The target is a DUF4327 domain-containing protein from Chamaesiphon.

Target sequence: MTQQVLHPMVKMQRQVESLVASKILSPSDRIWKIAFLYGDKWQYWKNELLEFGFTLQDPVSELLDVEGWDED

Starting antibody Fv, numbered sequentially along each chain: VH: QVQLQQPGSELVRPGASVKLSCKASGYLDDSYRAHWVKQRPGQGLEWIGNILAFIGYTNYNEKFKRKATLTVDTSSNTAYMELSSLTSEDSAVYFCTVNEFDYWGQGTSVTVSS VL: DVVMTQTPLSLPVSLGDQASISCRSSQSLVYSKGNNELHWYLQKPGQSPKLLIYKASKLASGVPDRFSGSGSGTDFTLKISRVEAEDLGVYFCSQQSYKEVTFGGGTKLEIK

All structures here are modeled, so every effect on binding is a prediction rather than a measurement.

## Trial 1: CDR-L1

With light S32D and K33Y, the predicted grip on the target is tighter than before. Neither original residue makes a steady contact, nor does the new Asp32, but light Tyr33 rests against the target's loop residues Ser26 and Pro27. Aromatic rings pack well against proline, which may explain the gain, although the mutations are not tested separately. Both enter the template, the best design so far.

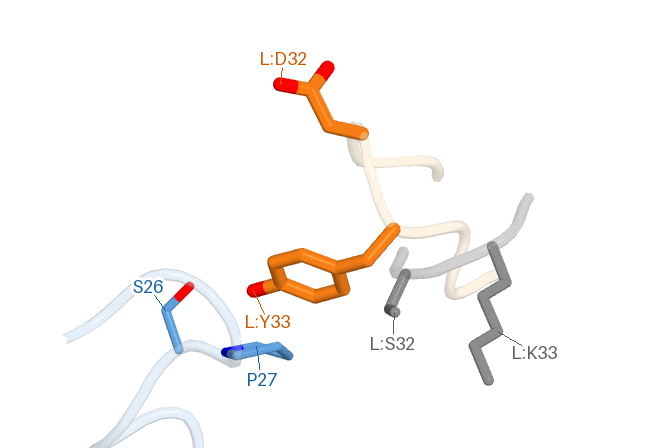
Light K33Y and S32D near target Ser26 and Pro27, with old side chains gray, new ones orange and target residues blue. The close-ups each come from a single predicted structure, whose polar contacts are dashed; the discussion ignores those that don't recur across predictions.

## Trial 2: Both chains

The binder bearing heavy Y32I and N59Q with light Q96R and S97D is predicted to stick far worse than the template. In the template, the backbone of light Gln96 hydrogen-bonds to target Lys23, while the other positions only graze the target. The variant has no reliable pose, so the cause is unclear.

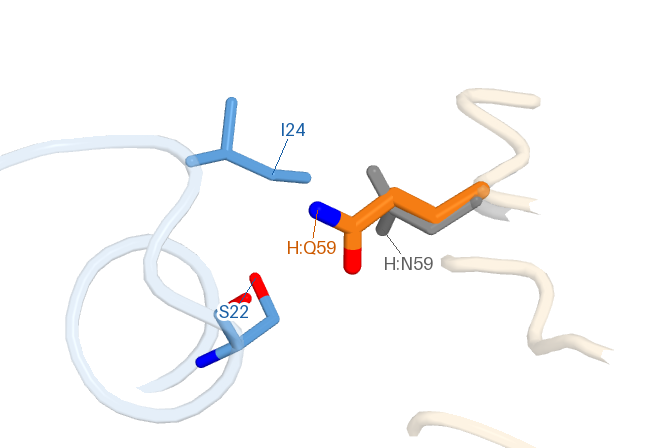
Heavy N59Q near target Ser22 and Ile24, with the variant overlaid on the template's pose.

## Trial 3: CDR-H1 and the light chain

Once heavy A34V and light Y33K, S97D and Y98F are introduced, binding is expected to fall sharply. Restoring lysine at light 33 removes the ring that lies against target Ser26 and Pro27. Yet the starting design has that lysine and still docks, whereas this variant cannot be placed confidently, so the other mutations probably contribute.

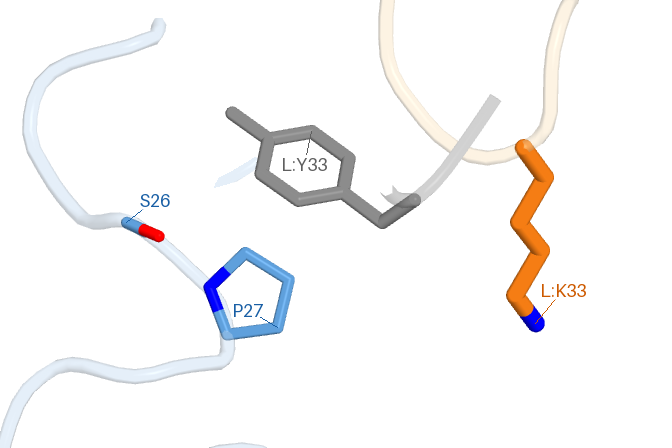
Light Y33K beside target Ser26 and Pro27.

## Trial 4: CDR-H2 and CDR-L3

The variant with heavy Y57W and light Y98E has a much looser predicted grip. In the template, heavy Tyr57 packs against target Ile24 and Leu37, and light Tyr98 just brushes target Lys23. Tryptophan may be too bulky for that hydrophobic patch, but without a dependable pose neither mutation can be singled out.

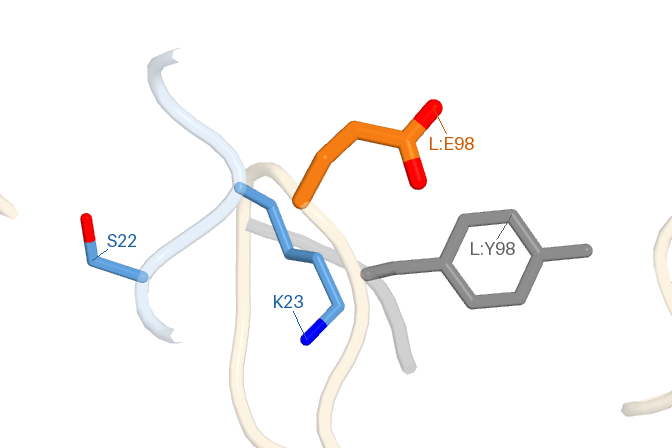
Light Y98E near target Ser22 and Lys23, with the variant overlaid on the template's pose.

## Trial 5: Light position 99

The binder bearing light K99N is predicted to stick far worse than the template. Light Lys99 packs against target Lys23, and the variant has no convincing docked arrangement. Lysine has a hydrocarbon stretch beneath its charge, so the short, polar asparagine plausibly takes away useful nonpolar surface.

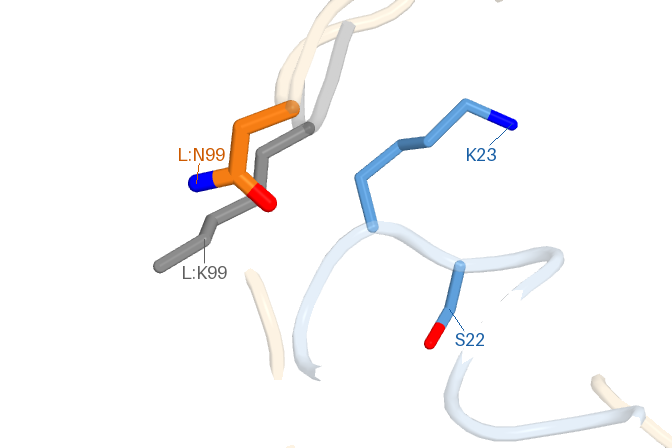
Light K99N beside target Ser22 and Lys23.

## Trial 6: CDR-H2 and CDR-L1

With heavy Y57S and light E37R, binding is expected to drop steeply. Serine is probably too small to cover target Ile24 and Leu37 as heavy Tyr57 does. Light Glu37 lies at the edge of target Lys23, where arginine could repel it. Either explanation is tentative, since the modeling settles on no pose.

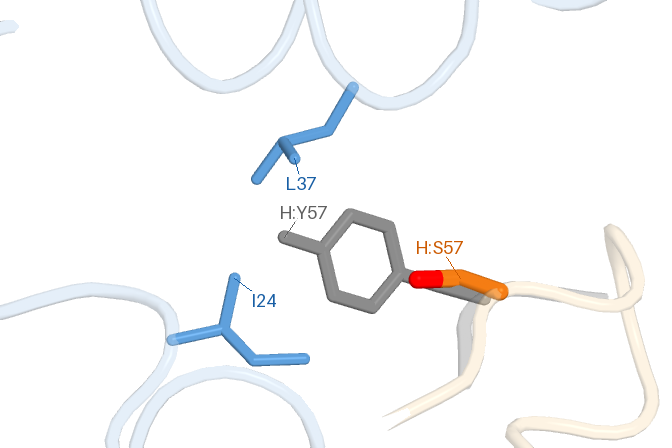
Heavy Y57S near target Ile24 and Leu37, with the variant overlaid on the template's pose.

## Trial 7: The heavy chain

With heavy R33M, F54E, I55T and Y57L, the modeled grip is far looser than before. In the template, heavy Arg33 hydrogen-bonds to target Ser18 and leans on Ser22. Heavy Phe54 nestles among the target's helical residues Gln15, Ser18, Leu19 and Tyr38, and its backbone hydrogen-bonds to target Lys41. Heavy Ile55 also meets target Tyr38, while heavy Tyr57 covers target Ile24 and Leu37.

No trustworthy pose remains. Losing both rings and putting a charge into a partly hydrophobic site probably costs much of this packing.

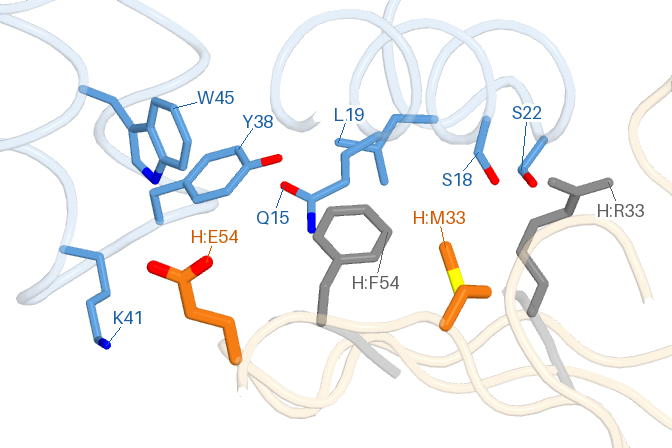
Heavy F54E and R33M among target Gln15, Ser18, Leu19, Ser22, Tyr38 and Lys41.

## Trial 8: Light position 99

The binder bearing light K99V is predicted to stick better than the template. Light Val99 keeps the packing against target Lys23 and adds target Ile24, although heavy Leu52 loses its own contact with Ile24. Read alongside K99N, this suggests that the position wants nonpolar surface and has no need of a positive charge. Val99 joins the template.

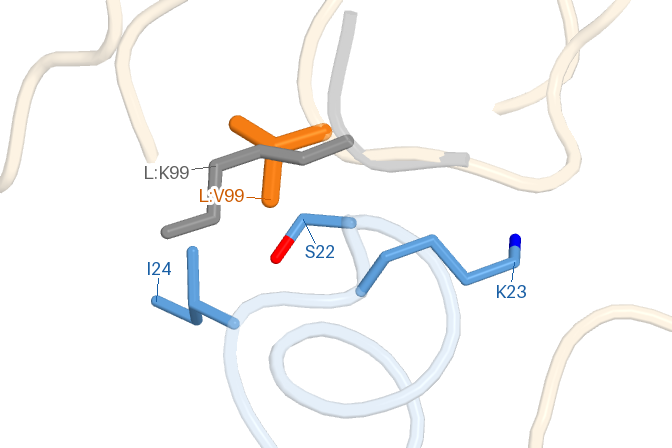
Light K99V beside target Ser22, Lys23 and Ile24.

## Trial 9: CDR-H2 and CDR-L3

Once heavy N50T and I55A and light Y98L and V99T are combined, binding is expected to decrease greatly. Alanine shortens the side chain that meets target Tyr38, and threonine puts a hydroxyl where light Val99 packs against target Lys23 and Ile24. Heavy Asn50 and light Tyr98 make only glancing contacts. Lost nonpolar packing is a reasonable guess, but there is no reliable pose to support it.

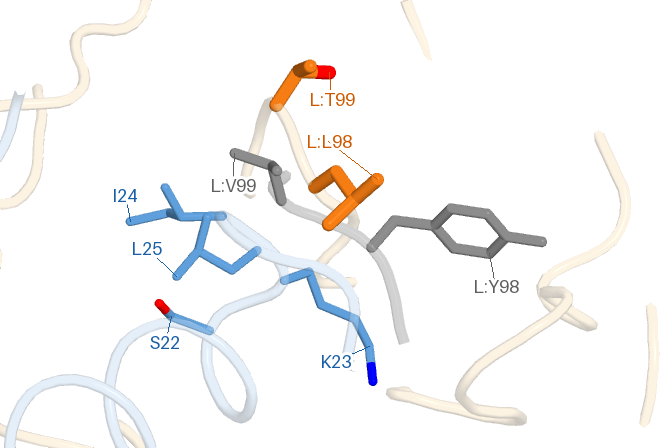
Light Y98L and V99T near target Ser22, Lys23, Ile24 and Leu25.

## Trial 10: CDR-H1 and CDR-L3

The variant with heavy D29V and light Y98F has a far weaker predicted grip. Heavy Asp29 forms a salt bridge with target Arg14, which valine cannot do, while light Tyr98 only skims target Ser22 and Lys23. The lost charge pair is the more obvious suspect, but the pose is uncertain and Y98F is never tested alone.

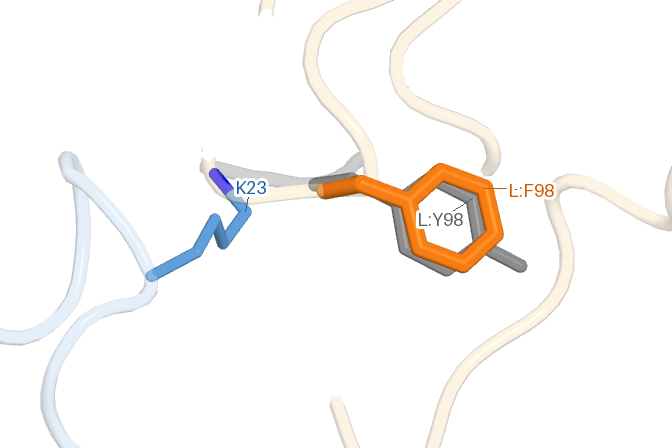
Light Y98F near target Lys23, with the variant overlaid on the template's pose.

## Trial 11: Both chains

The binder bearing heavy D29Y, R33N and Y57W with light S97D is predicted to stick much worse than the template. It gives up the acid that pairs with target Arg14, shortens the side chain that reaches target Ser18, and enlarges the ring over target Ile24 and Leu37. Light Ser97 has little contact to lose. The variant finds no clear pose, and any of these mutations could contribute.

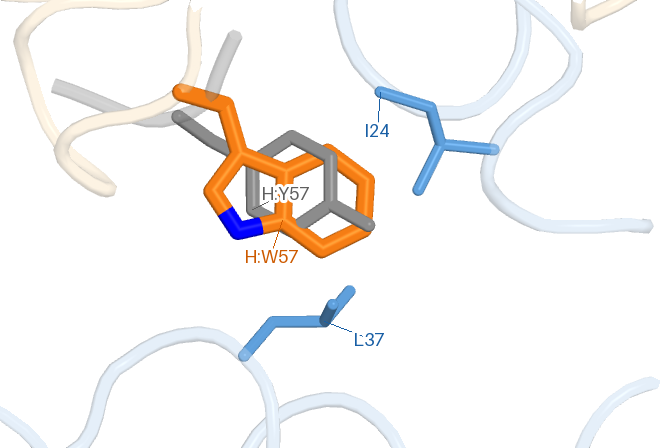
Heavy Y57W beside target Ile24 and Leu37.

## Trial 12: Light position 33

With light Y33F, binding is expected to stay about level with the template. Phenylalanine keeps the packing against target Pro27 but loses the contact with target Ser26. The ring therefore seems to matter more than the hydroxyl. The template retains Tyr33.

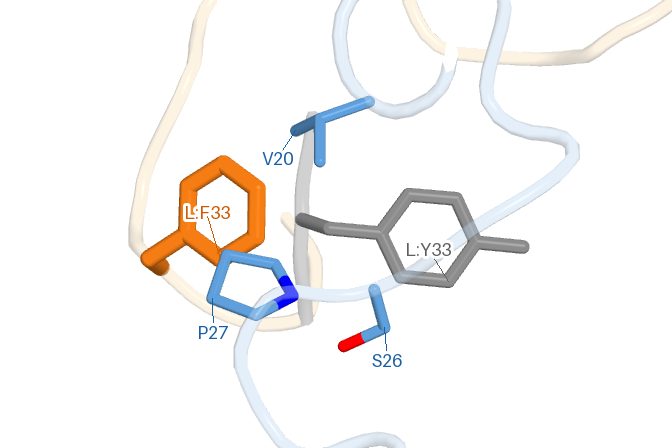
Light Y33F near target Val20, Ser26 and Pro27, with the template overlaid on the variant's pose.

## Trial 13: CDR-H1 and CDR-H2

With heavy R33I and F54V, the predicted grip is much looser than before. Isoleucine cannot supply the side-chain hydrogen bond to target Ser18, and valine probably cannot span target Gln15, Ser18, Leu19 and Tyr38 as the ring does. The variant cannot be docked with confidence, and the two effects remain entangled.

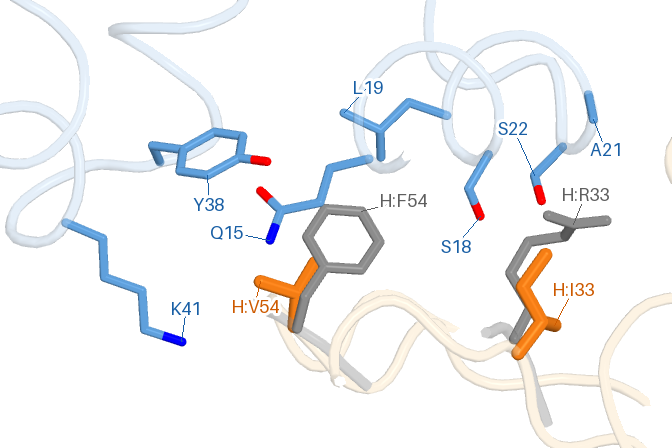
Heavy F54V and R33I among target Gln15, Ser18, Leu19, Ser22, Tyr38 and Lys41.

## Trial 14: Heavy position 54

The binder bearing heavy F54W is predicted to stick far worse than the template. Tryptophan packs against the same target residues and adds a hydrogen bond to target Tyr38, but the backbone bond to target Lys41 disappears. Heavy Ser31 also loses its packing on target Arg14 and its backbone bond to target Ser18, and heavy Leu52 leaves target Leu19. The larger ring apparently pushes its neighbors off the helix, costing more than the new bond returns.

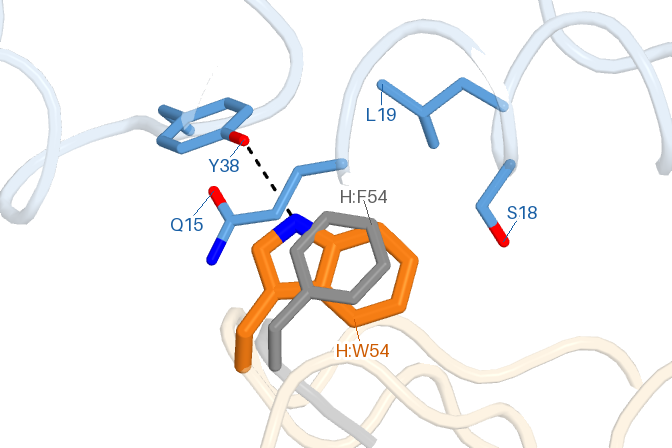
Heavy F54W among target Gln15, Ser18, Leu19 and Tyr38.

## Trial 15: CDR-H3 and CDR-L1

Once heavy E100D and light V30L, Y31D and N35D are introduced, binding is expected to increase. Light Tyr31 has no steady contact in the template, whereas Asp31 forms a salt bridge with target Lys23. Heavy position 100 still only grazes target Ala21, and light 30 and 35 remain without steady contacts.

Elsewhere, light Asp32 now hydrogen-bonds to target Ser26 and packs against Pro27, and heavy Arg33 gains a hydrogen bond to the backbone of target Ser18. Light Gln96 loses its backbone bond to target Lys23. The salt bridge is a plausible source of the gain, though no variant isolates it. All four mutations are kept.

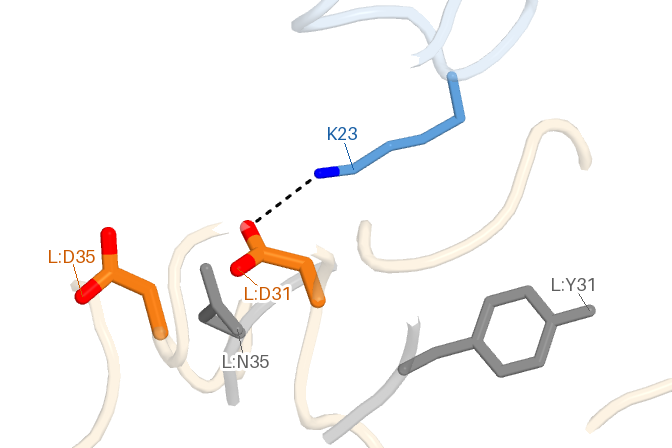
Light Y31D and N35D near target Lys23.

## What the target wants

The best design carries heavy E100D and light V30L, Y31D, S32D, K33Y, N35D and K99V. It is predicted to bind far better than the starting design, with moderate confidence in the modeled interface.

Final sequence: VH: QVQLQQPGSELVRPGASVKLSCKASGYLDDSYRAHWVKQRPGQGLEWIGNILAFIGYTNYNEKFKRKATLTVDTSSNTAYMELSSLTSEDSAVYFCTVNDFDYWGQGTSVTVSS VL: DVVMTQTPLSLPVSLGDQASISCRSSQSLLDDYGDNELHWYLQKPGQSPKLLIYKASKLASGVPDRFSGSGSGTDFTLKISRVEAEDLGVYFCSQQSYVEVTFGGGTKLEIK

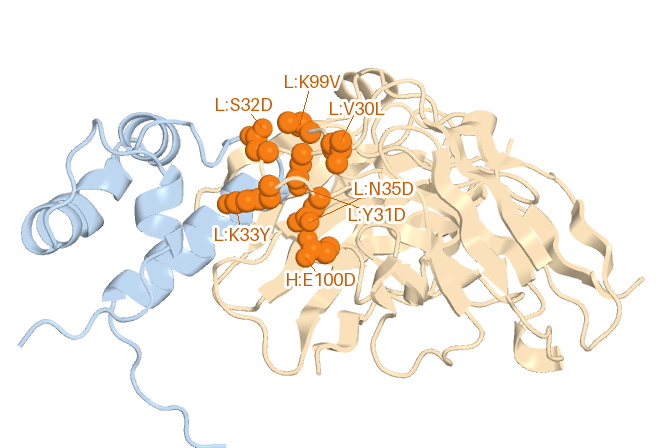
The final complex, with the target pale blue, the binder pale orange and the side chains that differ from the start as orange spheres.

Against the target's helices, the predictions favor keeping the original heavy-chain contacts. Acidic heavy Asp29 and Asp30 pair with target Arg14 and Lys11, while heavy Ser31 and Arg33 hydrogen-bond to target Ser18. Heavy Phe54 appears to be the right size for the site around target Leu19 and Tyr38, with heavy Leu52, Ile55 and Tyr57 extending the hydrophobic packing. Of these positions, only 54 is mutated alone, so the case for the others is less direct.

Along the target's loop from Lys23 to Pro27, the predictions favor acids at light 31 and 32, facing target Lys23 and Ser26. They also favor tyrosine or phenylalanine at light 33 against target Pro27, and a compact nonpolar valine at light 99 against target Lys23 and Ile24.

They argue most directly against tryptophan at heavy 54 and asparagine at light 99, and more tentatively against removing the charge at heavy 29 or replacing heavy Arg33 or Tyr57.